User: The target is an Rrf2 family transcriptional regulator, possibly just one domain of it, from Olavius algarvensis associated proteobacterium Delta 3.

Target sequence: MITQKTQYALRAIFELARHHGEGPIKVSEISHEQAIPLRFLEVILNKLRKGGYVRGKRGFEGGYFLIRPPKEIRLIDIIRQMDETIGPVHCLSLTSPRPCPLKGDCVFFPMWQEVRHSAMEIFSRTTIADLIEREAESKKGFPPVLPSE

Starting minibinder, 94 residues: DDEDEDEDEEFYYEVAEEIFDDENKPLFRLLRRAVKNDELIFAFLLLGEAAYEGDRRLFETTKEEAEYYIEELDEEEREAALKMLKILEKKLNQ

The two are predicted to dock like this:
């Protein structure tokens, strides 16, 4: 399961990538466009800055901007930067496993590992540039197919 | 980087001042003193945001995250965290 913090981070990176090369974007604009609470966005952007994905600029015309090409930013890179530790089940995480309560006799563990592997494959092959392209395809009538939940 | 940790601590208290009412601000301060896990504290700030805004979906998702960390707490830390969670659940349901 991807945490809300990580989802906010992905949305923030996406917004900055939409304006890549256009100069700094105000934090309030990112907050508005991507529906991220402003107070939480500032912490998230600082963590992304430490990971080498964004840089801040001070002053009235300040804000944040992307310092890596969107095609070089994989979803898995951002997930790892946010220290994602929650997996599909309690005894698995996306970045580090936890001890199984059944101590290795769990018949479900191999199945959960397959779920985790499939998710990691998607995150590893999907770039922020791919998401920008997908947005362009949605303007051609690409339907929203993901259910709530 | 020790500077990053100091910035995060200041952030937590600033956000709590903006989210919580006067009744619950001291409870968050007690929670932070009892619980050192930063991921759980971030989750509680989001739970506060969700409860005060009435965002049930954000609350339930974040509660699942918080419960994940709560299971690893010692008894004193867990008691503080569960108390705060109950208070925020009550706030959400108003």
């Amino acid at each position: 399961m991807i945490t809300q913090k990580t989802q906010y981070a992905l949305r923030a990176i996406f917004e900055l990538a939409r304006h890549h090369g256009e100069g700094p974007i105000k934090v309030s604009e990112i907050s508005h466009e991507q529906a991220i609470p402003l107070r939480f966005l500032e912490v998230i952007l600082n963590k992304l800055r430490k990971g080498g994905y964004v840089r801040g600029k001070r002053g009235f015309e300040g804000g944040y901007f992307l310092i890596r090409p969107p095609k070089e930013i994989r979803l898995i890179d951002i997930i790892r930067q946010m220290d994602e530790t929650i997996g599909p089940v309690h005894c698995l995480s996306l970045t580090s496993p936890r001890p199984c309560p059944l101590k290795g006799d769990c018949v479900f563990f191999p199945m959960w590992q397959e779920v985790r592997h499939s998710a990691m494959e998607i995150f590893s092959r999907t770039t922020i540039a791919d998401l920008i392209e997908r947005e362009a395809e949605s303007k051609k009538g690409f339907p929203p197919v993901l259910p709530s939940e | 980087d020790d500077e990053d940790e100091d910035e995060d601590e200041e952030f937590y208290y600033e956000v709590a001042e903006e989210i919580f009412d006067d009744e619950n601000k001291p409870l968050f301060r007690l929670l932070r003193r009892a619980v050192k896990n930063d991921e759980l504290i971030f989750a509680f700030l989001l739970l506060g945001e969700a409860a005060y805004e009435g965002d049930r979906r954000l609350f339930e998702t974040t509660k699942e995250e918080a419960e994940y960390y709560i299971e690893e707490l010692d008894e004193e830390e867990r008691e503080a965290a569960l108390k705060m969670l109950k208070i925020l659940e009550k706030k959400l349901n108003q």

What is the site like?

Reply: It is largely helical. The target's Tyr8, Phe40 and Val43 offer nonpolar surface, alongside its polar Thr3 and Gln4 and positively charged Lys5, Arg39 and Lys50. Binder helices 1, 3 and 4 face it. Every structure, gain, loss and neutral effect here is computed rather than measured. Each variant changes the best binder so far, called the parent.

User: Is the effect of valine 15 to isoleucine plus glutamate 18 to tryptophan on affinity positive, negative, or null?

Reply: Positive, by prediction, so this becomes the parent. In binder helix 1, Ile15 keeps valine's contacts with target Arg39 and Phe40, while Trp18 lies against that arginine in place of a salt bridge. Larger nonpolar side chains may cover this surface better, but neither change is isolated.

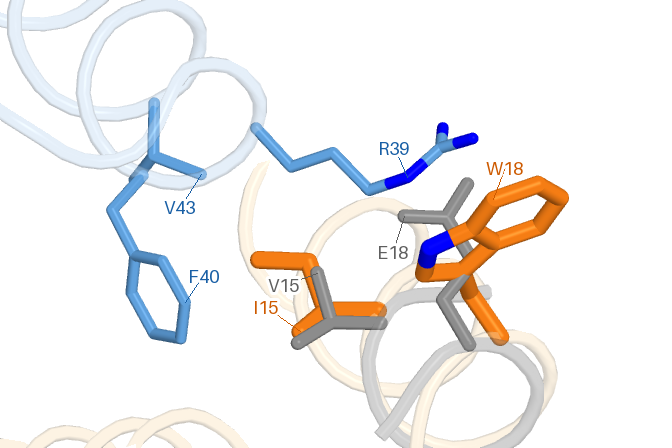
Valine 15 to isoleucine and glutamate 18 to tryptophan, with old side chains gray, new ones orange, and target Arg39, Phe40 and Val43 blue. In every panel, a dashed line is a polar contact in that particular model; the discussion ignores those that don't recur across predictions.

User: Tell me if combining glutamate 39 to alanine, leucine 46 to glutamate, glutamate 65 to arginine and tyrosine 69 to phenylalanine compromises binding.

Reply: Yes, predicted binding is severely compromised, with no reliable placement on the target. In the parent's helix 3, Glu39 pairs with target Lys5, and Leu46 rests against target Gln4, Tyr8 and Phe40. Losing that pairing and putting charge beside aromatic rings could both hurt, as could the helix 4 changes.

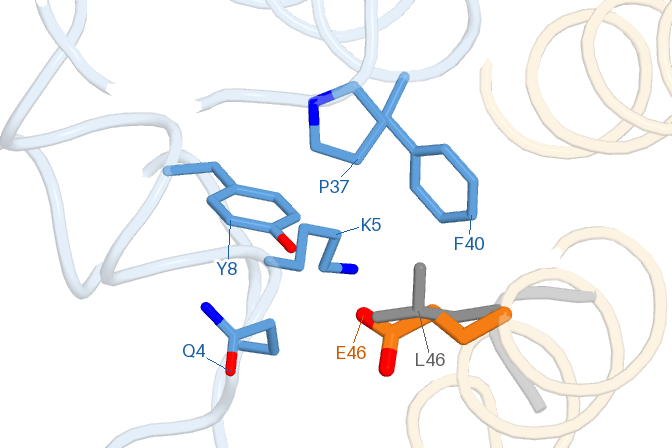
Leucine 46 to glutamate, with target Gln4, Tyr8 and Phe40.

User: Where does aspartate 4 to asparagine with leucine 46 to isoleucine stand relative to the parent?

Reply: Far behind in predicted binding, and its position is uncertain. Asparagine lacks the charge for the salt bridge from binder helix 1 to target Lys50. Isoleucine branches nearer the backbone than leucine and may fit differently. Either change could be responsible.

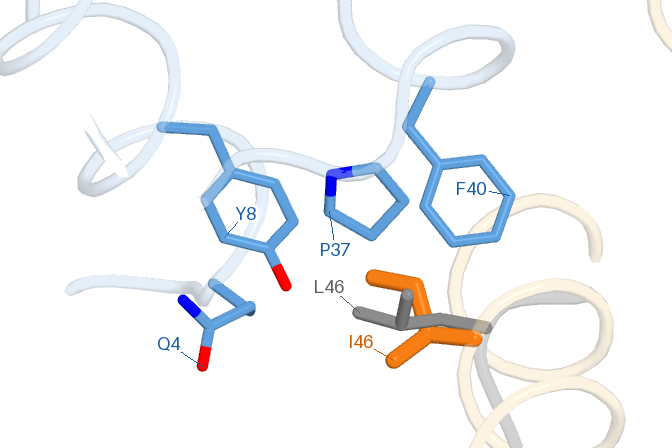
Leucine 46 to isoleucine, near target Gln4, Tyr8 and Phe40.

User: Explain what leucine 46 to alanine does to binding.

Reply: It greatly impairs predicted binding, leaving no dependable model of the complex. Alanine's methyl group probably cannot fill the space that leucine occupies against target Gln4, Tyr8 and Phe40.

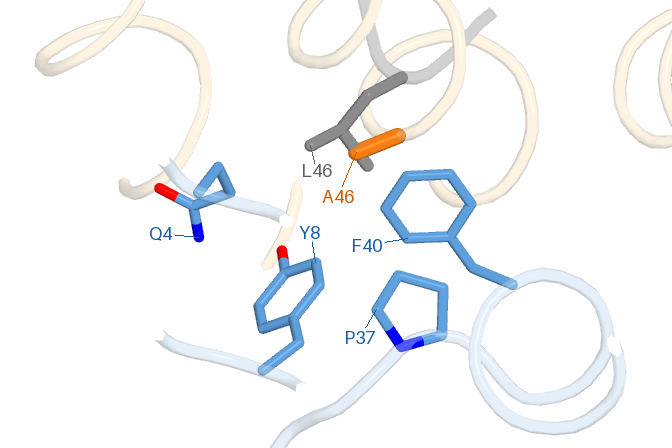
Leucine 46 to alanine, beside target Gln4, Tyr8 and Phe40.

User: Is the joint effect of aspartate 8 to alanine, leucine 46 to glutamine, glutamate 65 to glutamine and tyrosine 68 to aspartate positive, negative, or null?

Reply: Strongly negative in the predictions, with no clear bound arrangement. The parent's Asp8, in helix 1, pairs with target Lys47 and Lys50, and its Tyr68, in helix 4, leans on target His90. This variant removes that charge and ring, makes binder position 46 polar and neutralizes position 65, so the cause cannot be singled out.

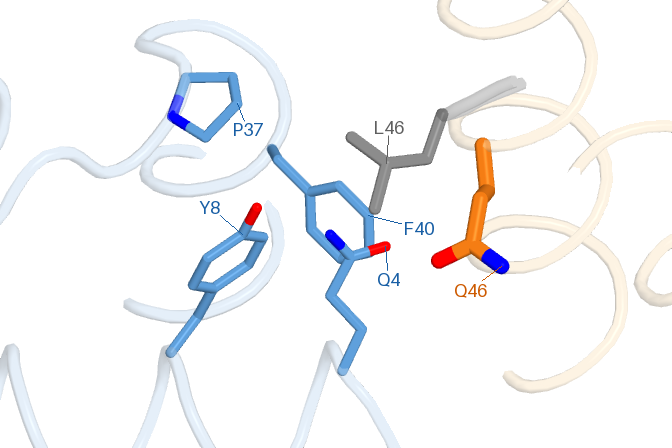
Leucine 46 to glutamine, with target Gln4, Tyr8 and Phe40.

User: Tell me if glutamate 65 to lysine compromises binding.

Reply: Yes, modelled binding suffers badly, and the binder cannot be placed reliably. Its Glu65, in helix 4, sits against target Thr3 and hydrogen bonds to the backbone of target Gln4. Lysine's side chain cannot accept such a bond, and nearby target Lys5 may repel it.

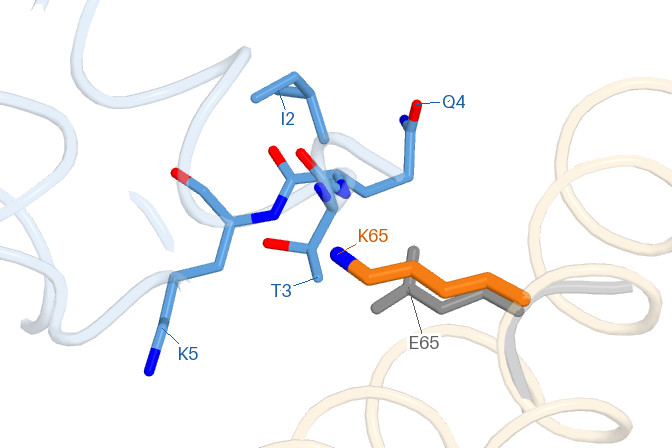
Glutamate 65 to lysine, overlaid on the parent's pose, with target Thr3, Gln4 and Lys5.

User: Where does glutamate 65 to arginine with tyrosine 69 to phenylalanine stand?

Reply: Far behind the parent, by prediction, with no trustworthy pose. Binder Tyr69 only grazes target Thr3 in the parent. Given the lysine result, charge reversal at binder position 65 is the likelier cause, though arginine is not tested alone.

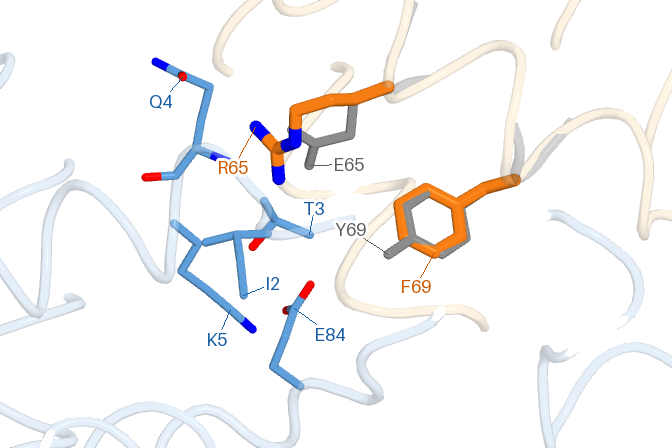
Glutamate 65 to arginine and tyrosine 69 to phenylalanine, overlaid on the parent's pose, with target Thr3, Gln4 and Lys5.

User: Explain what isoleucine 19 to threonine does.

Reply: It leaves predicted binding about unchanged, so the parent stays. Ile19, in binder helix 1, touches target Phe40, whereas the smaller, more polar threonine makes no lasting contact. That bit of packing appears dispensable.

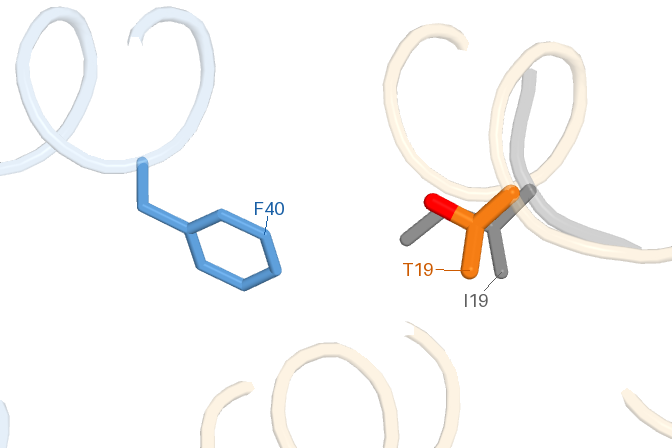
Isoleucine 19 to threonine, with target Phe40.

User: Is the effect of tryptophan 18 to glutamate plus leucine 46 to valine positive, negative, or null?

Reply: Roughly null, as computed, and neither is kept. Binder Glu18 regains its salt bridge to target Arg39. Binder Val46 reaches target Gln4 and Phe40 but loses Tyr8, which binder Phe42 now touches. These gains may offset the shorter side chain. Since valine also branches near the backbone, branching alone seems unlikely to explain the earlier Ile46 variant.

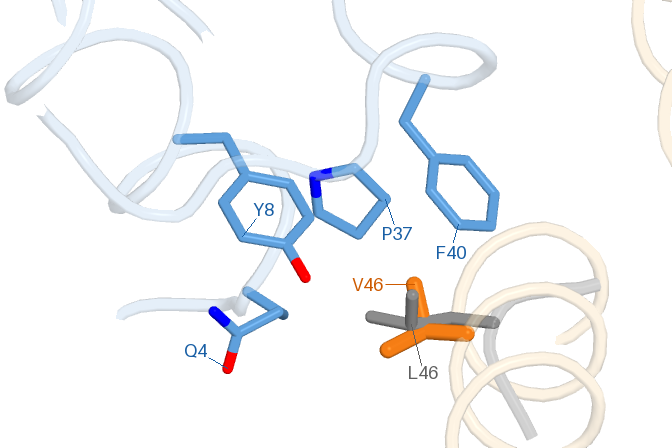
Leucine 46 to valine, near target Gln4, Tyr8 and Phe40.

User: Tell me if glutamate 49 to tyrosine compromises binding.

Reply: It doesn't; it greatly strengthens predicted binding, and this becomes the parent. Both side chains, in binder helix 3, contact target Pro37 and Phe40, but an aromatic ring probably suits those nonpolar rings better than a carboxylate does. Binder Trp18 also gains contact with target Phe40.

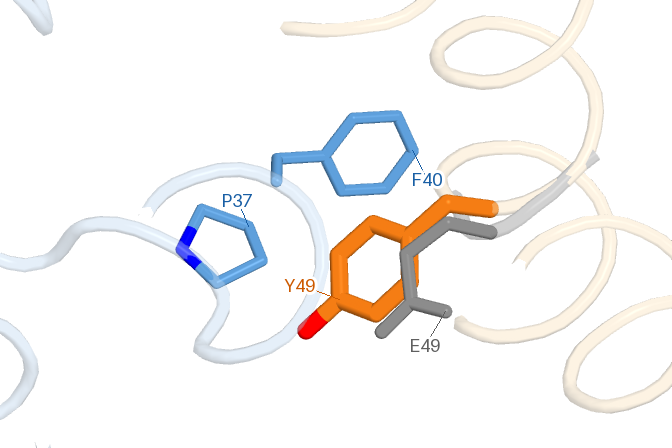
Glutamate 49 to tyrosine, beside target Pro37 and Phe40.

User: Where does phenylalanine 42 to aspartate stand against this parent?

Reply: Far behind in the predictions, without a credible bound position. Phe42, in binder helix 3, nestles among target Lys5, Phe40, Val43 and Ile44. A short, charged aspartate probably leaves this mostly greasy patch unfilled and is costly to bury.

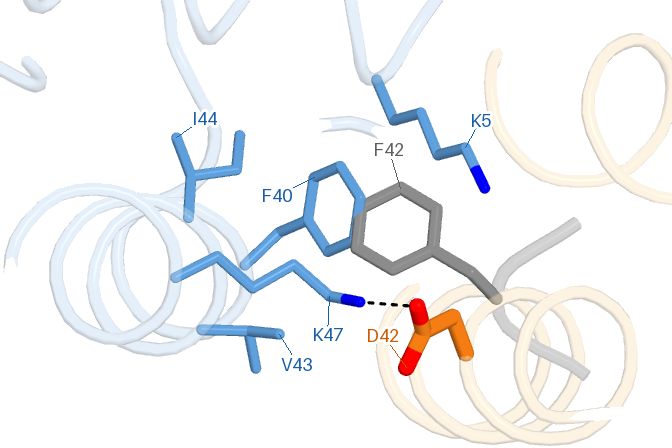
Phenylalanine 42 to aspartate, with target Lys5, Phe40, Val43 and Ile44.

User: Explain what isoleucine 15 to proline with glutamate 39 to aspartate does.

Reply: The pair sharply impairs modelled binding, and the complex is unresolved. Proline may distort binder helix 1 where it meets target Arg39 and Phe40, while the shorter aspartate may reach target Lys5 poorly. Their effects cannot be separated.

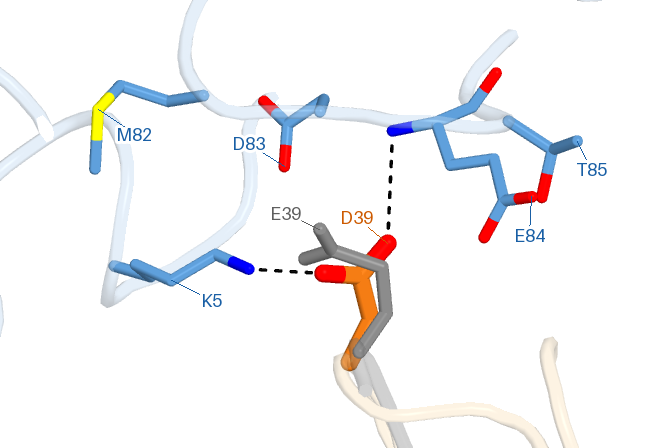
Glutamate 39 to aspartate, near target Lys5 and Asp83.

User: Is the effect of glutamate 39 to valine positive, negative, or null?

Reply: Strongly negative for predicted affinity. Binder Glu39 forms a salt bridge with target Lys5, although it lies near the like-charged target Asp83. Valine only brushes target Thr3 and Asp83. Removing the repulsion apparently does not make up for losing a polar partner for the lysine.

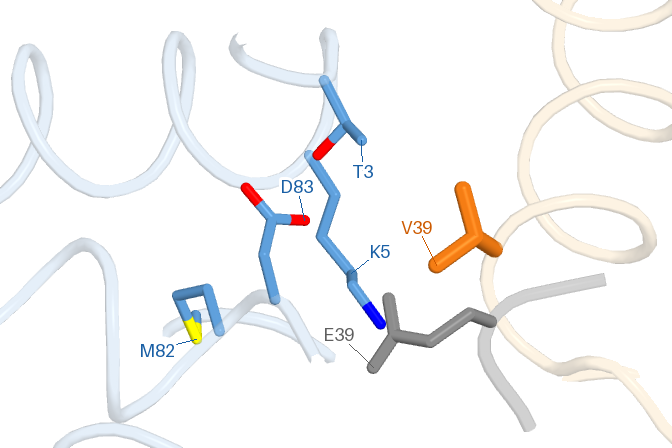
Glutamate 39 to valine, with target Thr3, Lys5 and Asp83.

User: Tell me if combining aspartate 4 to arginine, leucine 45 to alanine, leucine 58 to isoleucine and glutamate 72 to asparagine compromises binding.

Reply: Yes, predicted binding falls steeply. Binder position 4 loses its salt bridge to target Lys50, and Ala45, in helix 3, offers target Phe40 a smaller side chain. In binder helix 4, Ile58 gives up leucine's contact with target Gln4, while Asn72 just skims target Arg98. Several losses may add up.

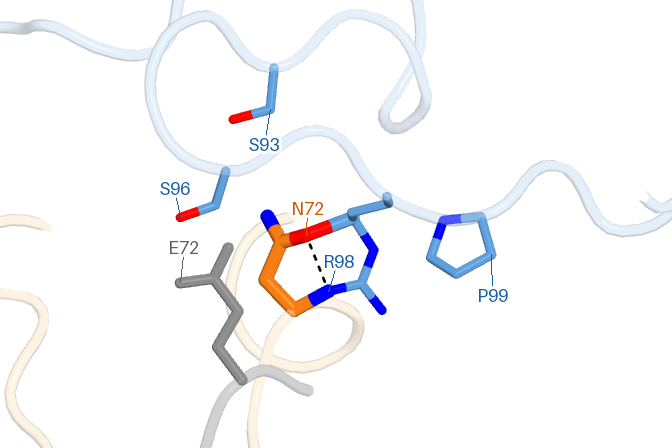
Glutamate 72 to asparagine, near target Ser93 and Arg98.

User: Where does the variant with phenylalanine 11 to glutamate, proline 26 to lysine, glutamate 39 to asparagine and isoleucine 87 to lysine stand?

Reply: Ahead in predicted binding, so all four changes enter the parent. Binder Asn39 hydrogen bonds to target Lys5 and the backbone of target Asp83, plausibly keeping a polar link without the repulsion. Binder Asp38 gains salt bridges to target Lys5 and Lys47. In binder helix 1, Glu11 still touches target Val43 and Asn46 but loses Glu42. Binder Lys26 and Lys87, in helices 2 and 5, make no consistent target contact. No single change can take the credit.

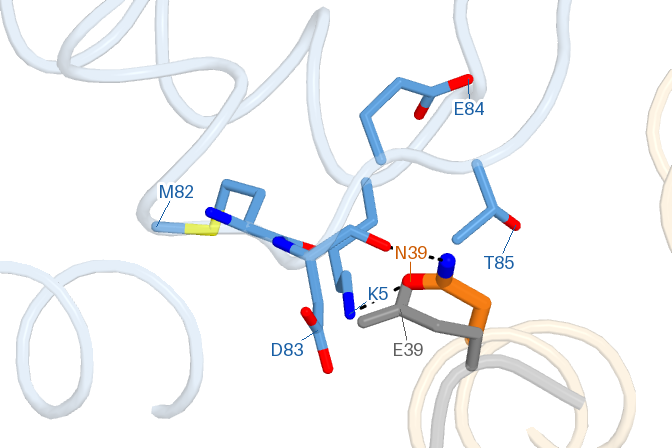
Glutamate 39 to asparagine, beside target Lys5 and Asp83.

User: Explain what tryptophan 18 to aspartate with leucine 46 to lysine does.

Reply: It heavily impairs computed binding. Binder Asp18 trades packing for a salt bridge with target Arg39, and binder Lys46 hydrogen bonds to target Gln4 and Tyr8. Those bonds may not repay the cost of losing tryptophan's surface and placing a charge against target Tyr8 and Phe40.

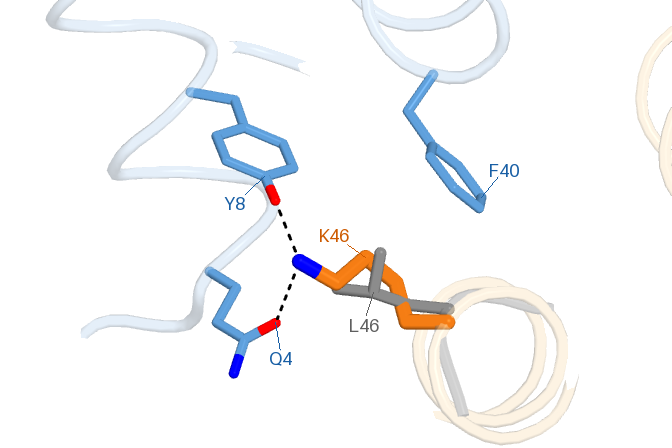
Leucine 46 to lysine, with target Gln4, Tyr8 and Phe40.

User: Is the effect of tryptophan 18 to phenylalanine plus leucine 45 to phenylalanine positive, negative, or null?

Reply: Strongly negative, by prediction, so the parent stays. Binder position 18 still meets target Arg39, and position 45 still meets target Phe40. The contacts do not explain the drop.

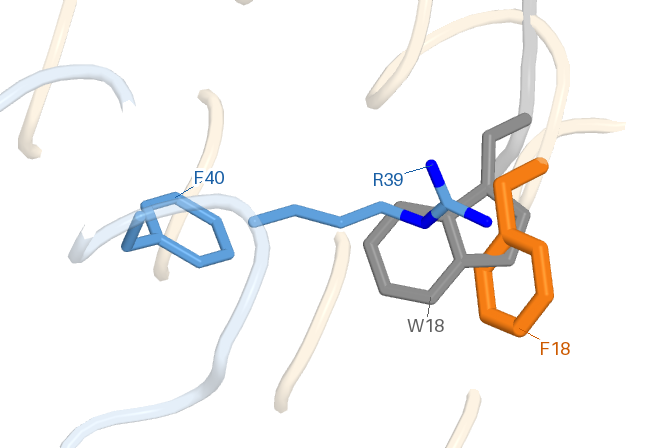
Tryptophan 18 to phenylalanine, near target Arg39 and Phe40.

User: Which design is best overall?

Reply: The current parent, whose predicted binding is far better than the starting design's. It carries phenylalanine 11 to glutamate, valine 15 to isoleucine, glutamate 18 to tryptophan, proline 26 to lysine, glutamate 39 to asparagine, glutamate 49 to tyrosine and isoleucine 87 to lysine.

Final sequence: DDEDEDEDEEEYYEIAEWIFDDENKKLFRLLRRAVKNDNLIFAFLLLGYAAYEGDRRLFETTKEEAEYYIEELDEEEREAALKMLKKLEKKLNQ

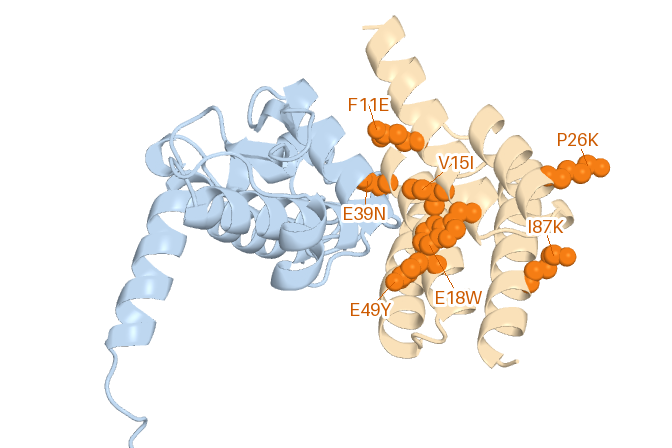
The final complex, with the target pale blue, the binder pale orange, and side chains that differ from the start as orange spheres.

User: What does this target want from a binder?

Reply: The predictions favor nonpolar packing around target Phe40, supplied by binder Phe42, Leu45, Leu46 and Tyr49, with binder Ile15 and Trp18 covering target Arg39. Tyrosine at 49 is the clearest single gain. Position 46 appears to need a medium-sized hydrophobic side chain, with leucine safest and valine tolerated in one combination.

Around that core, they favor matched polar groups: binder Glu65 at the backbone of target Gln4, a hydrogen-bonding residue such as binder Asn39 between target Lys5 and Asp83, and binder Asp8 and Asp38 facing the target's lysines.

In the binder, they argue against aspartate at 42, alanine at 46, valine at 39 and positive charge at 65. Polar or charged residues at 46, proline at 15 and phenylalanines at 18 and 45 also look unfavorable, though that evidence comes only from combined changes.